The target is an acyl-CoA thioesterase from Myxococcia.

Target sequence: MSHSPAPSSSPVSGRVTYRGVVTQWHCDHVGHLNIAHYVSRFDEAHWAFFADLGLDAHWLRANRRGMAAVEQHLRYHREARAGDTVTIRSRLVELRSKVVVSTHEMVNDATGEVCASERITCALVDTDARKAVAFPQELLAGLHARLAQDALSP

Starting nanobody, numbered sequentially along its chain: QVQLQESGGGLVQAGGSLRLSCAASGTIVSIYTMGWYRQAPGKQREWVAGIESDGNTYYADFVKGRFTISRDNAKNTVFLQMNSLKPEDTAVYYCNRLDADRNGRRAPWGKGTQVTVSS

In silico complex, binder last:
Amino acid sequence: MSHSPAPSSSPVSGRVTYRGVVTQWHCDHVGHLNIAHYVSRFDEAHWAFFADLGLDAHWLRANRRGMAAVEQHLRYHREARAGDTVTIRSRLVELRSKVVVSTHEMVNDATGEVCASERITCALVDTDARKAVAFPQELLAGLHARLAQDALSP
Amino acid sequence: QVQLQESGGGLVQAGGSLRLSCAASGTIVSIYTMGWYRQAPGKQREWVAGIESDGNTYYADFVKGRFTISRDNAKNTVFLQMNSLKPEDTAVYYCNRLDADRNGRRAPWGKGTQVTVSS
């Protein structure tokens, strides 16, 4: 076999949902990324993740729907400093009729180490009635395909 | 220590049927989305079918109505009924949880069961 695996030849490591630089303005006085700005980067990743699932902002507005966080668990593993670049990768790990559970890992690009990680449960909500509703039939096949694909990742 | 034990594979002629079984221990099949995957020589493992905790079932496009996933909660066992088998269905078949546990861990893969469909 002459093929050697390329770096990251595994097809499943989650999709990139955020890539950015830790700016000085987001750091505390010791030069480390402020906790609030870990959360803001995860929030950006959530939007990209929802778009990957077919739940982009245009679709949500047109259907009078929203995605509401129900439960969020974050872990902080290592500091990130001004000038570091970080990448968030997101995976669908659970699908129920009205909710999705996803994981998001923020990695320091230079070191390859996980800076922070998150498991979050989000519900599809009717914004008028303020209650959870089932995902529409037309999205279910894609959601299940994504769940099955992400389950191949360790 | 989750363990998944696949069985029921074998050699069958094209057009034939097989029923695969997946006995689980260390996990409860009724509370997770469970599924079947397959891996042909030299190819990546691919998803075949899934069954949600509420009983809803979902299939990869290539199944085209030929396979049926089911489970027996009392026996903690998941099944794959495979009809109208084709040579391209030849693969090792695996079951697993599609869901990660609360700690983000995946269940380890079992040994799988070989399905060989002769033309």

All structures and binding outcomes here are computed predictions rather than measurements.

## R to K at position 106

The first mutant changes R to K at position 106, in the binder's CDR3. The arginine hydrogen-bonds to the backbone of target D150 and S153 and rests against A151 and P154. When lysine is introduced, the complex is predicted to be weaker. No reliable binding geometry emerges, suggesting that positive charge alone cannot replace arginine in the starting sequence, which remains the parent.

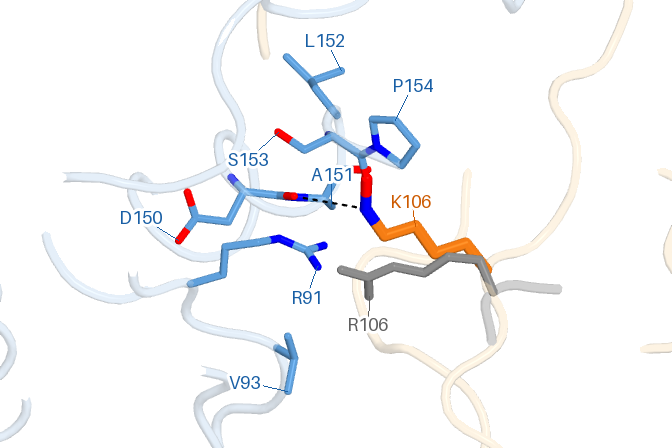
R to K at position 106, with the old side chain gray, the new one orange and target residues, including D150 to P154, blue. Dashes in these pictures mark polar contacts in a single prediction; the discussion ignores those that don't recur across predictions.

## A to L at position 100

This CDR3 mutation is A to L at position 100. The alanine touches target V93, a strand residue, and their backbones share a hydrogen bond. Bearing leucine, the binder is expected to bind less strongly. Its placement becomes uncertain, perhaps because a bulky side chain hinders the close approach of the backbones.

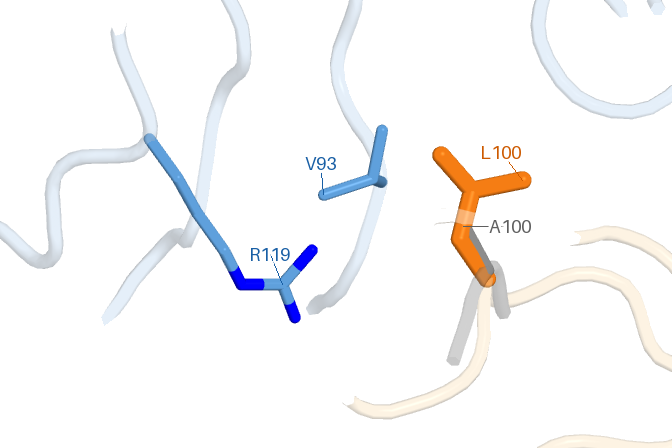
A to L at position 100, overlaid on the parent's pose beside target V93 and R119.

## L to I at position 98

L to I at position 98 alters a CDR3 residue lying against L147, A148 and A151 of a target helix. In the presence of isoleucine, predicted binding appears diminished. The mutant has no dependable pose. Both residues are hydrophobic and equal in size, so isoleucine's branching near the backbone may be the difficulty.

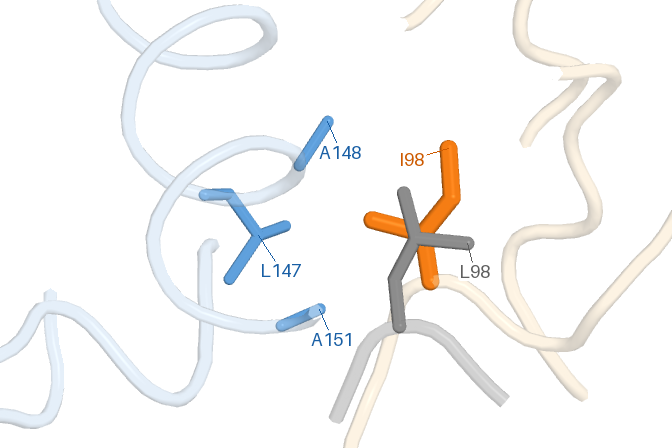
L to I at position 98, with target L147, A148 and A151.

## R to E at position 106

R to E at position 106 reverses the charge of the binder side chain that bonds to the backbone of target D150 and S153. Here the mutation lowers predicted binding. The new contacts cannot be assigned with confidence, but glutamate cannot donate hydrogen bonds to backbone carbonyls and might be repelled by target D150.

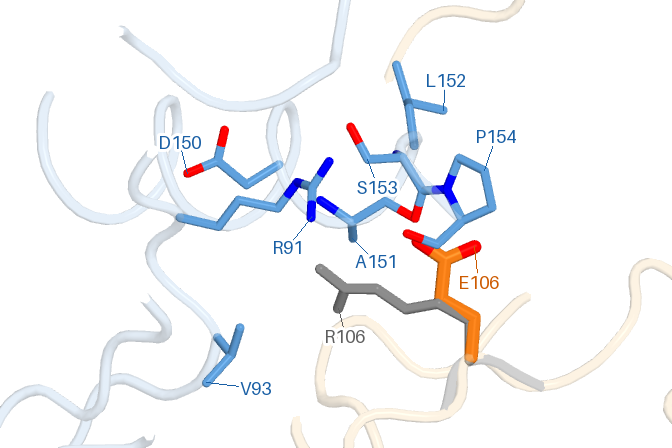
R to E at position 106, overlaid on the parent's pose near target R91, V93 and D150 to P154.

## R to L at position 106

R to L at position 106 puts a hydrocarbon where the binder's arginine meets target D150, A151, S153 and P154. Following this mutation, the binder is predicted to bind more weakly. Its position is again unresolved; nonpolar contact probably does not make up for arginine's reach and hydrogen bonding.

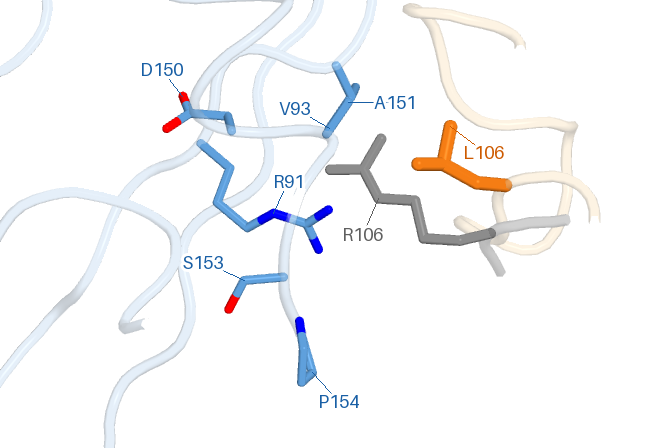
R to L at position 106, with target D150, A151, S153 and P154.

## L to E at position 98

L to E at position 98 places a charge where the binder touches target L147, A148 and A151. The computed outcome is a loss of binding. There is no trustworthy pose, though burying a carboxylate against these nonpolar residues would likely be costly. The starting design is still the parent sequence.

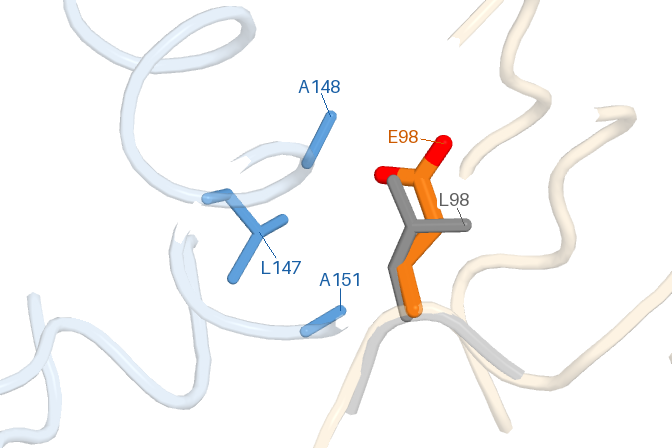
L to E at position 98, overlaid on the parent's pose against target L147, A148 and A151.

## T to H at position 33

In CDR1, T to H at position 33 replaces a residue that touches only target L147. When histidine is introduced, the modelled complex is tighter, and this mutant becomes the parent sequence.

The ring contacts target L95, H144 and L147 and hydrogen-bonds to H144, so added reach and polar bonding plausibly explain the gain. Elsewhere, binder Y37, W47 and Y58 gain contact with target A148, A145 and A141 respectively, while binder L98 loses target A151.

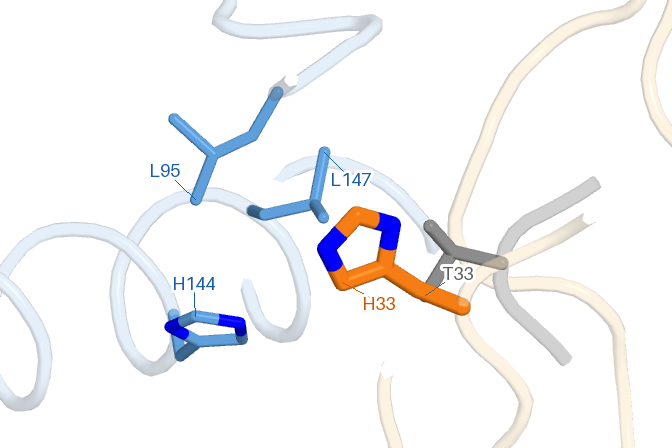
T to H at position 33, with target L95, H144 and L147.

## H to N at position 33

H to N at position 33 exchanges the ring that bonds to target H144 and touches L95 and L147 for a smaller amide. Bearing this substitution, the binder is predicted to bind more strongly, and N33 is carried forward.

Asparagine stays against target H144 and L147, but its hydrogen bond goes to the backbone of L95. It probably helps by fastening the binder to the target strand while keeping contact with the helix.

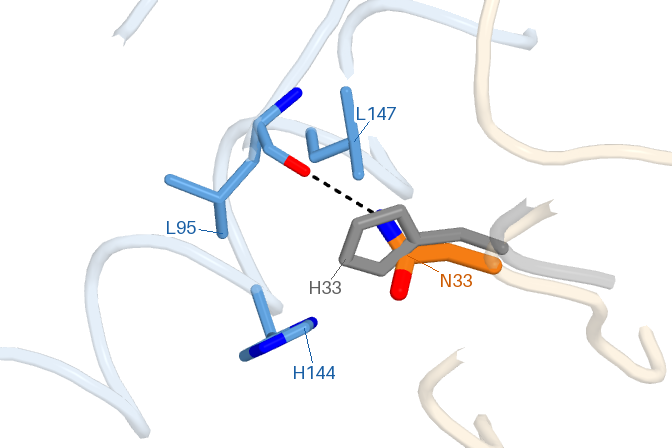
H to N at position 33, with target L95, H144 and L147.

## Y to R at position 58

Y to R at position 58 removes a CDR2 aromatic ring lying across target L140, A141 and H144. In the presence of arginine, modelled binding appears diminished, so tyrosine stays. The binder adopts a different pose, with R58 touching only target L140. A broad ring seems to cover this helical surface better than a flexible, charged chain.

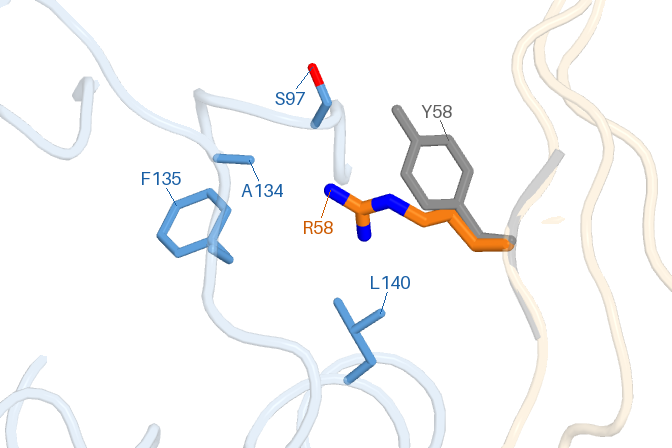
Y to R at position 58, with the parent overlaid on the new pose near target S97, A134, F135 and L140.

## E to G at position 52

E to G at position 52 deletes a CDR2 side chain that hydrogen-bonds to target H144 in the starting design but only grazes it in the current parent. Here the mutation raises predicted binding greatly, and G52 joins N33 in the parent sequence.

Glycine also makes little contact with target H144, and binder Y37 loses its packing against target A148, so the contacts do not explain the gain. One possibility is relief from accommodating a long, charged side chain that contributes little.

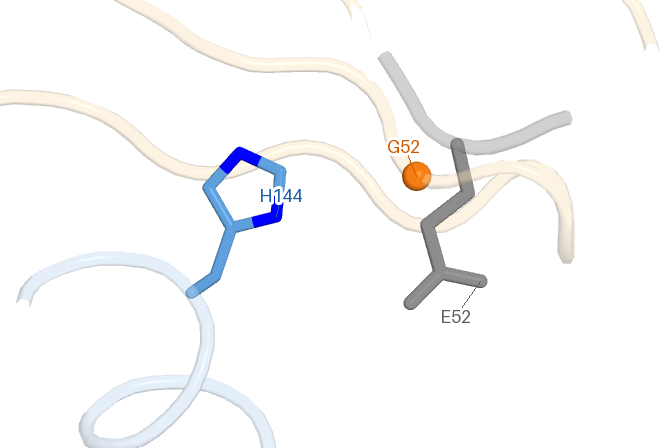
E to G at position 52, beside target H144.

## N to E at position 33

N to E at position 33 puts a longer, acidic residue where the binder bonds to the backbone of target L95 and touches H144 and L147. Following this mutation, the binder is expected to bind far more weakly. No credible pose results. Glutamate may bring an uncompensated charge into the interface, and it lacks the amide's hydrogen-bond donor.

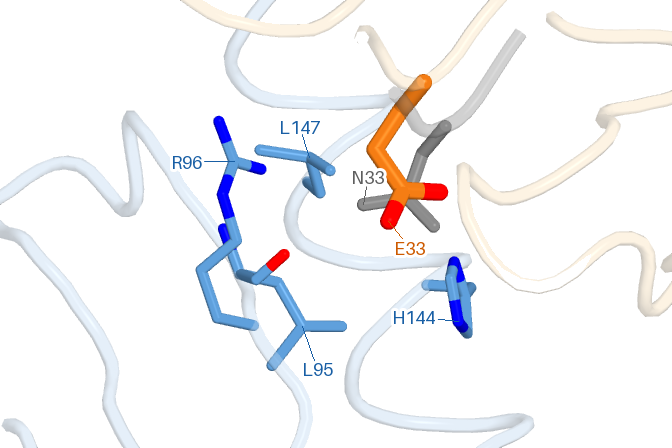
N to E at position 33, with target L95, R96, H144 and L147.

## G to D at position 52

G to D at position 52 adds a short acidic side chain where the binder scarcely meets target H144. The predicted outcome is no real change in binding, and glycine is retained. Aspartate is equally peripheral, while binder W47 gains contact with target H144. This suggests that glutamate's drawback involves its length more than charge alone.

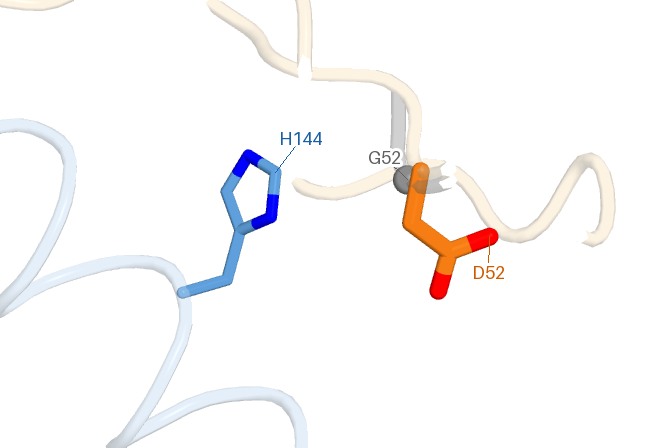
G to D at position 52, beside target H144.

## I to L at position 51

I to L at position 51 reshapes a CDR2 residue in marginal contact with target H144. When leucine is introduced, the predicted strength of the complex is about the same, and the parent stands. Binder Y37 regains packing against target A148, but leucine only brushes H144, probably too lightly for its shape to matter.

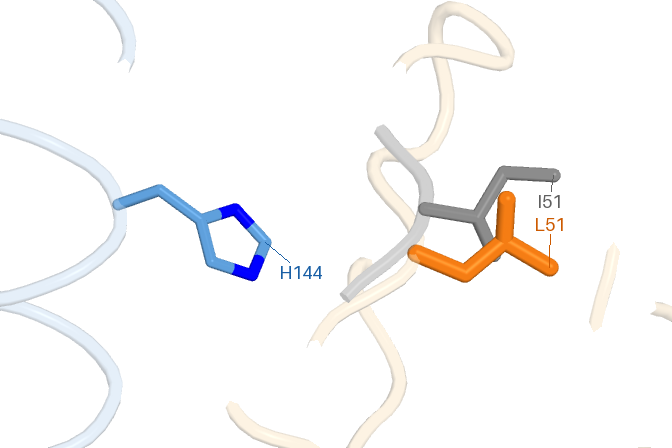
I to L at position 51, beside target H144.

## R to K at position 106, with N33 and G52

R to K at position 106 is now made in a parent whose arginine touches only target A151. Bearing lysine, the binder binds with essentially unchanged predicted strength, and arginine is kept.

Lysine contacts target A151 and hydrogen-bonds to the backbone of A151 and S153, a benefit perhaps offset by the nearby positive charge of target R91. Binder Y37 also regains packing against target A148. The same mutation is unfavorable in the starting design, so a better anchored interface may depend less on this position.

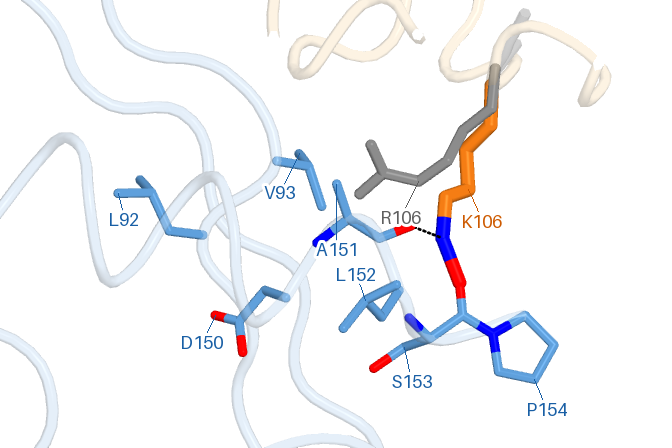
R to K at position 106, with target L92, V93 and D150 to P154.

## N to T at position 33

N to T at position 33 restores the binder's original residue in place of the amide bonded to the backbone of target L95. In the presence of threonine, predicted binding appears greatly diminished.

Threonine reaches only target L147. Binder D99 loses its own hydrogen bond to the backbone of target L95, and binder L98 trades target H144 for A151. Asparagine therefore seems to support the fit of CDR3 as well as its own contacts.

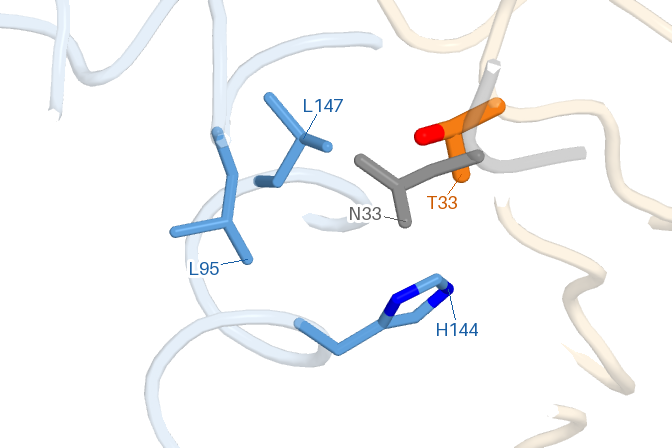
N to T at position 33, with target L95, H144 and L147.

## N to Y at position 33

N to Y at position 33 sets a large ring where the binder's amide links the backbone of target L95 with H144 and L147. Here the mutation sharply lowers computed binding.

Tyrosine touches the same residues but forms no hydrogen bond, and the pose shifts. Binder L98 loses target H144, and binder D99 loses its bond to target L95. The ring is probably too large for the parent's arrangement.

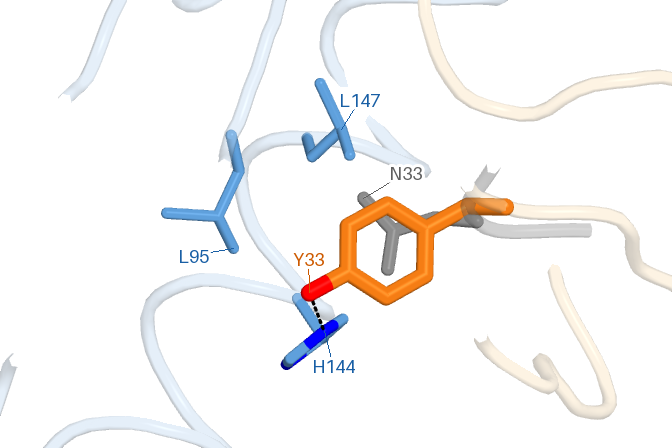
N to Y at position 33, with target L95, H144 and L147.

## N to I at position 33

N to I at position 33 replaces the binder's amide, bonded to the backbone of target L95, with a branched hydrocarbon. Following this mutation, the binder is predicted to bind far more weakly.

Isoleucine lies against target L95, H144 and L147, but its side chain cannot hydrogen-bond. Again, binder L98 loses target H144 and binder D99 its bond to target L95. Filling this site is apparently no substitute for a well-placed polar group.

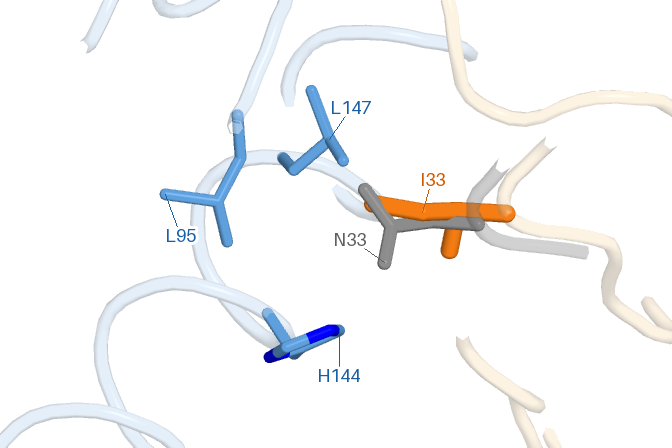
N to I at position 33, with target L95, H144 and L147.

## What the predictions favor

The best design carries T to N at position 33 and E to G at position 52. Its interface is modelled with confidence, and its predicted binding is far better than that of the starting design.

Final sequence: QVQLQESGGGLVQAGGSLRLSCAASGTIVSIYNMGWYRQAPGKQREWVAGIGSDGNTYYADFVKGRFTISRDNAKNTVFLQMNSLKPEDTAVYYCNRLDADRNGRRAPWGKGTQVTVSS

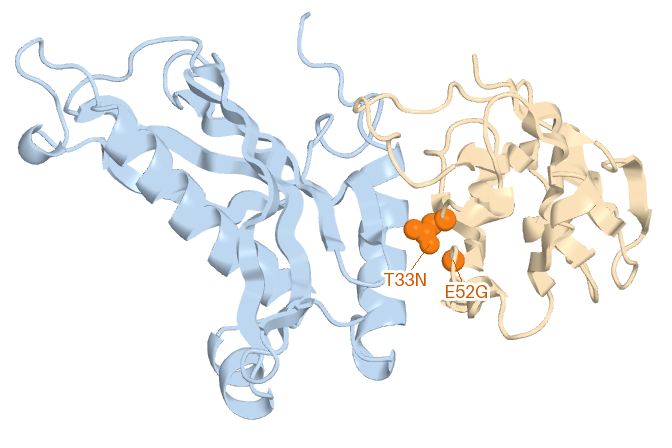
The whole final complex, with the target pale blue, the binder pale orange and side chains that differ from the start as orange spheres.

The predictions favor a binder that spans the target's helical surface from L140 to L152 and its strand from V93 to L95. Along the strand, recognition relies on hydrogen bonds to the backbone: binder N33 and D99 engage target L95, and binder A100 pairs with target V93. At position 33, the compact amide of asparagine is the best option tried. Histidine improves on threonine, while threonine, glutamate, tyrosine and isoleucine all fall far below asparagine.

Along the helix, the predictions favor an aromatic ring at binder position 58 and leucine at 98. Framework residues Y37, R45, W47 and W109 together cover target A148 and L152, although no mutant tests them. Binder position 52 does best with a small residue, glycine or aspartate, and position 51 accepts isoleucine or leucine. Position 106 suits a long, basic side chain, with lysine matching arginine only in the improved parent.

Other choices to avoid in the binder are glutamate at 52 and arginine at 58 and, judging from the starting design alone, isoleucine or glutamate at 98, leucine at 100, and glutamate or leucine at 106.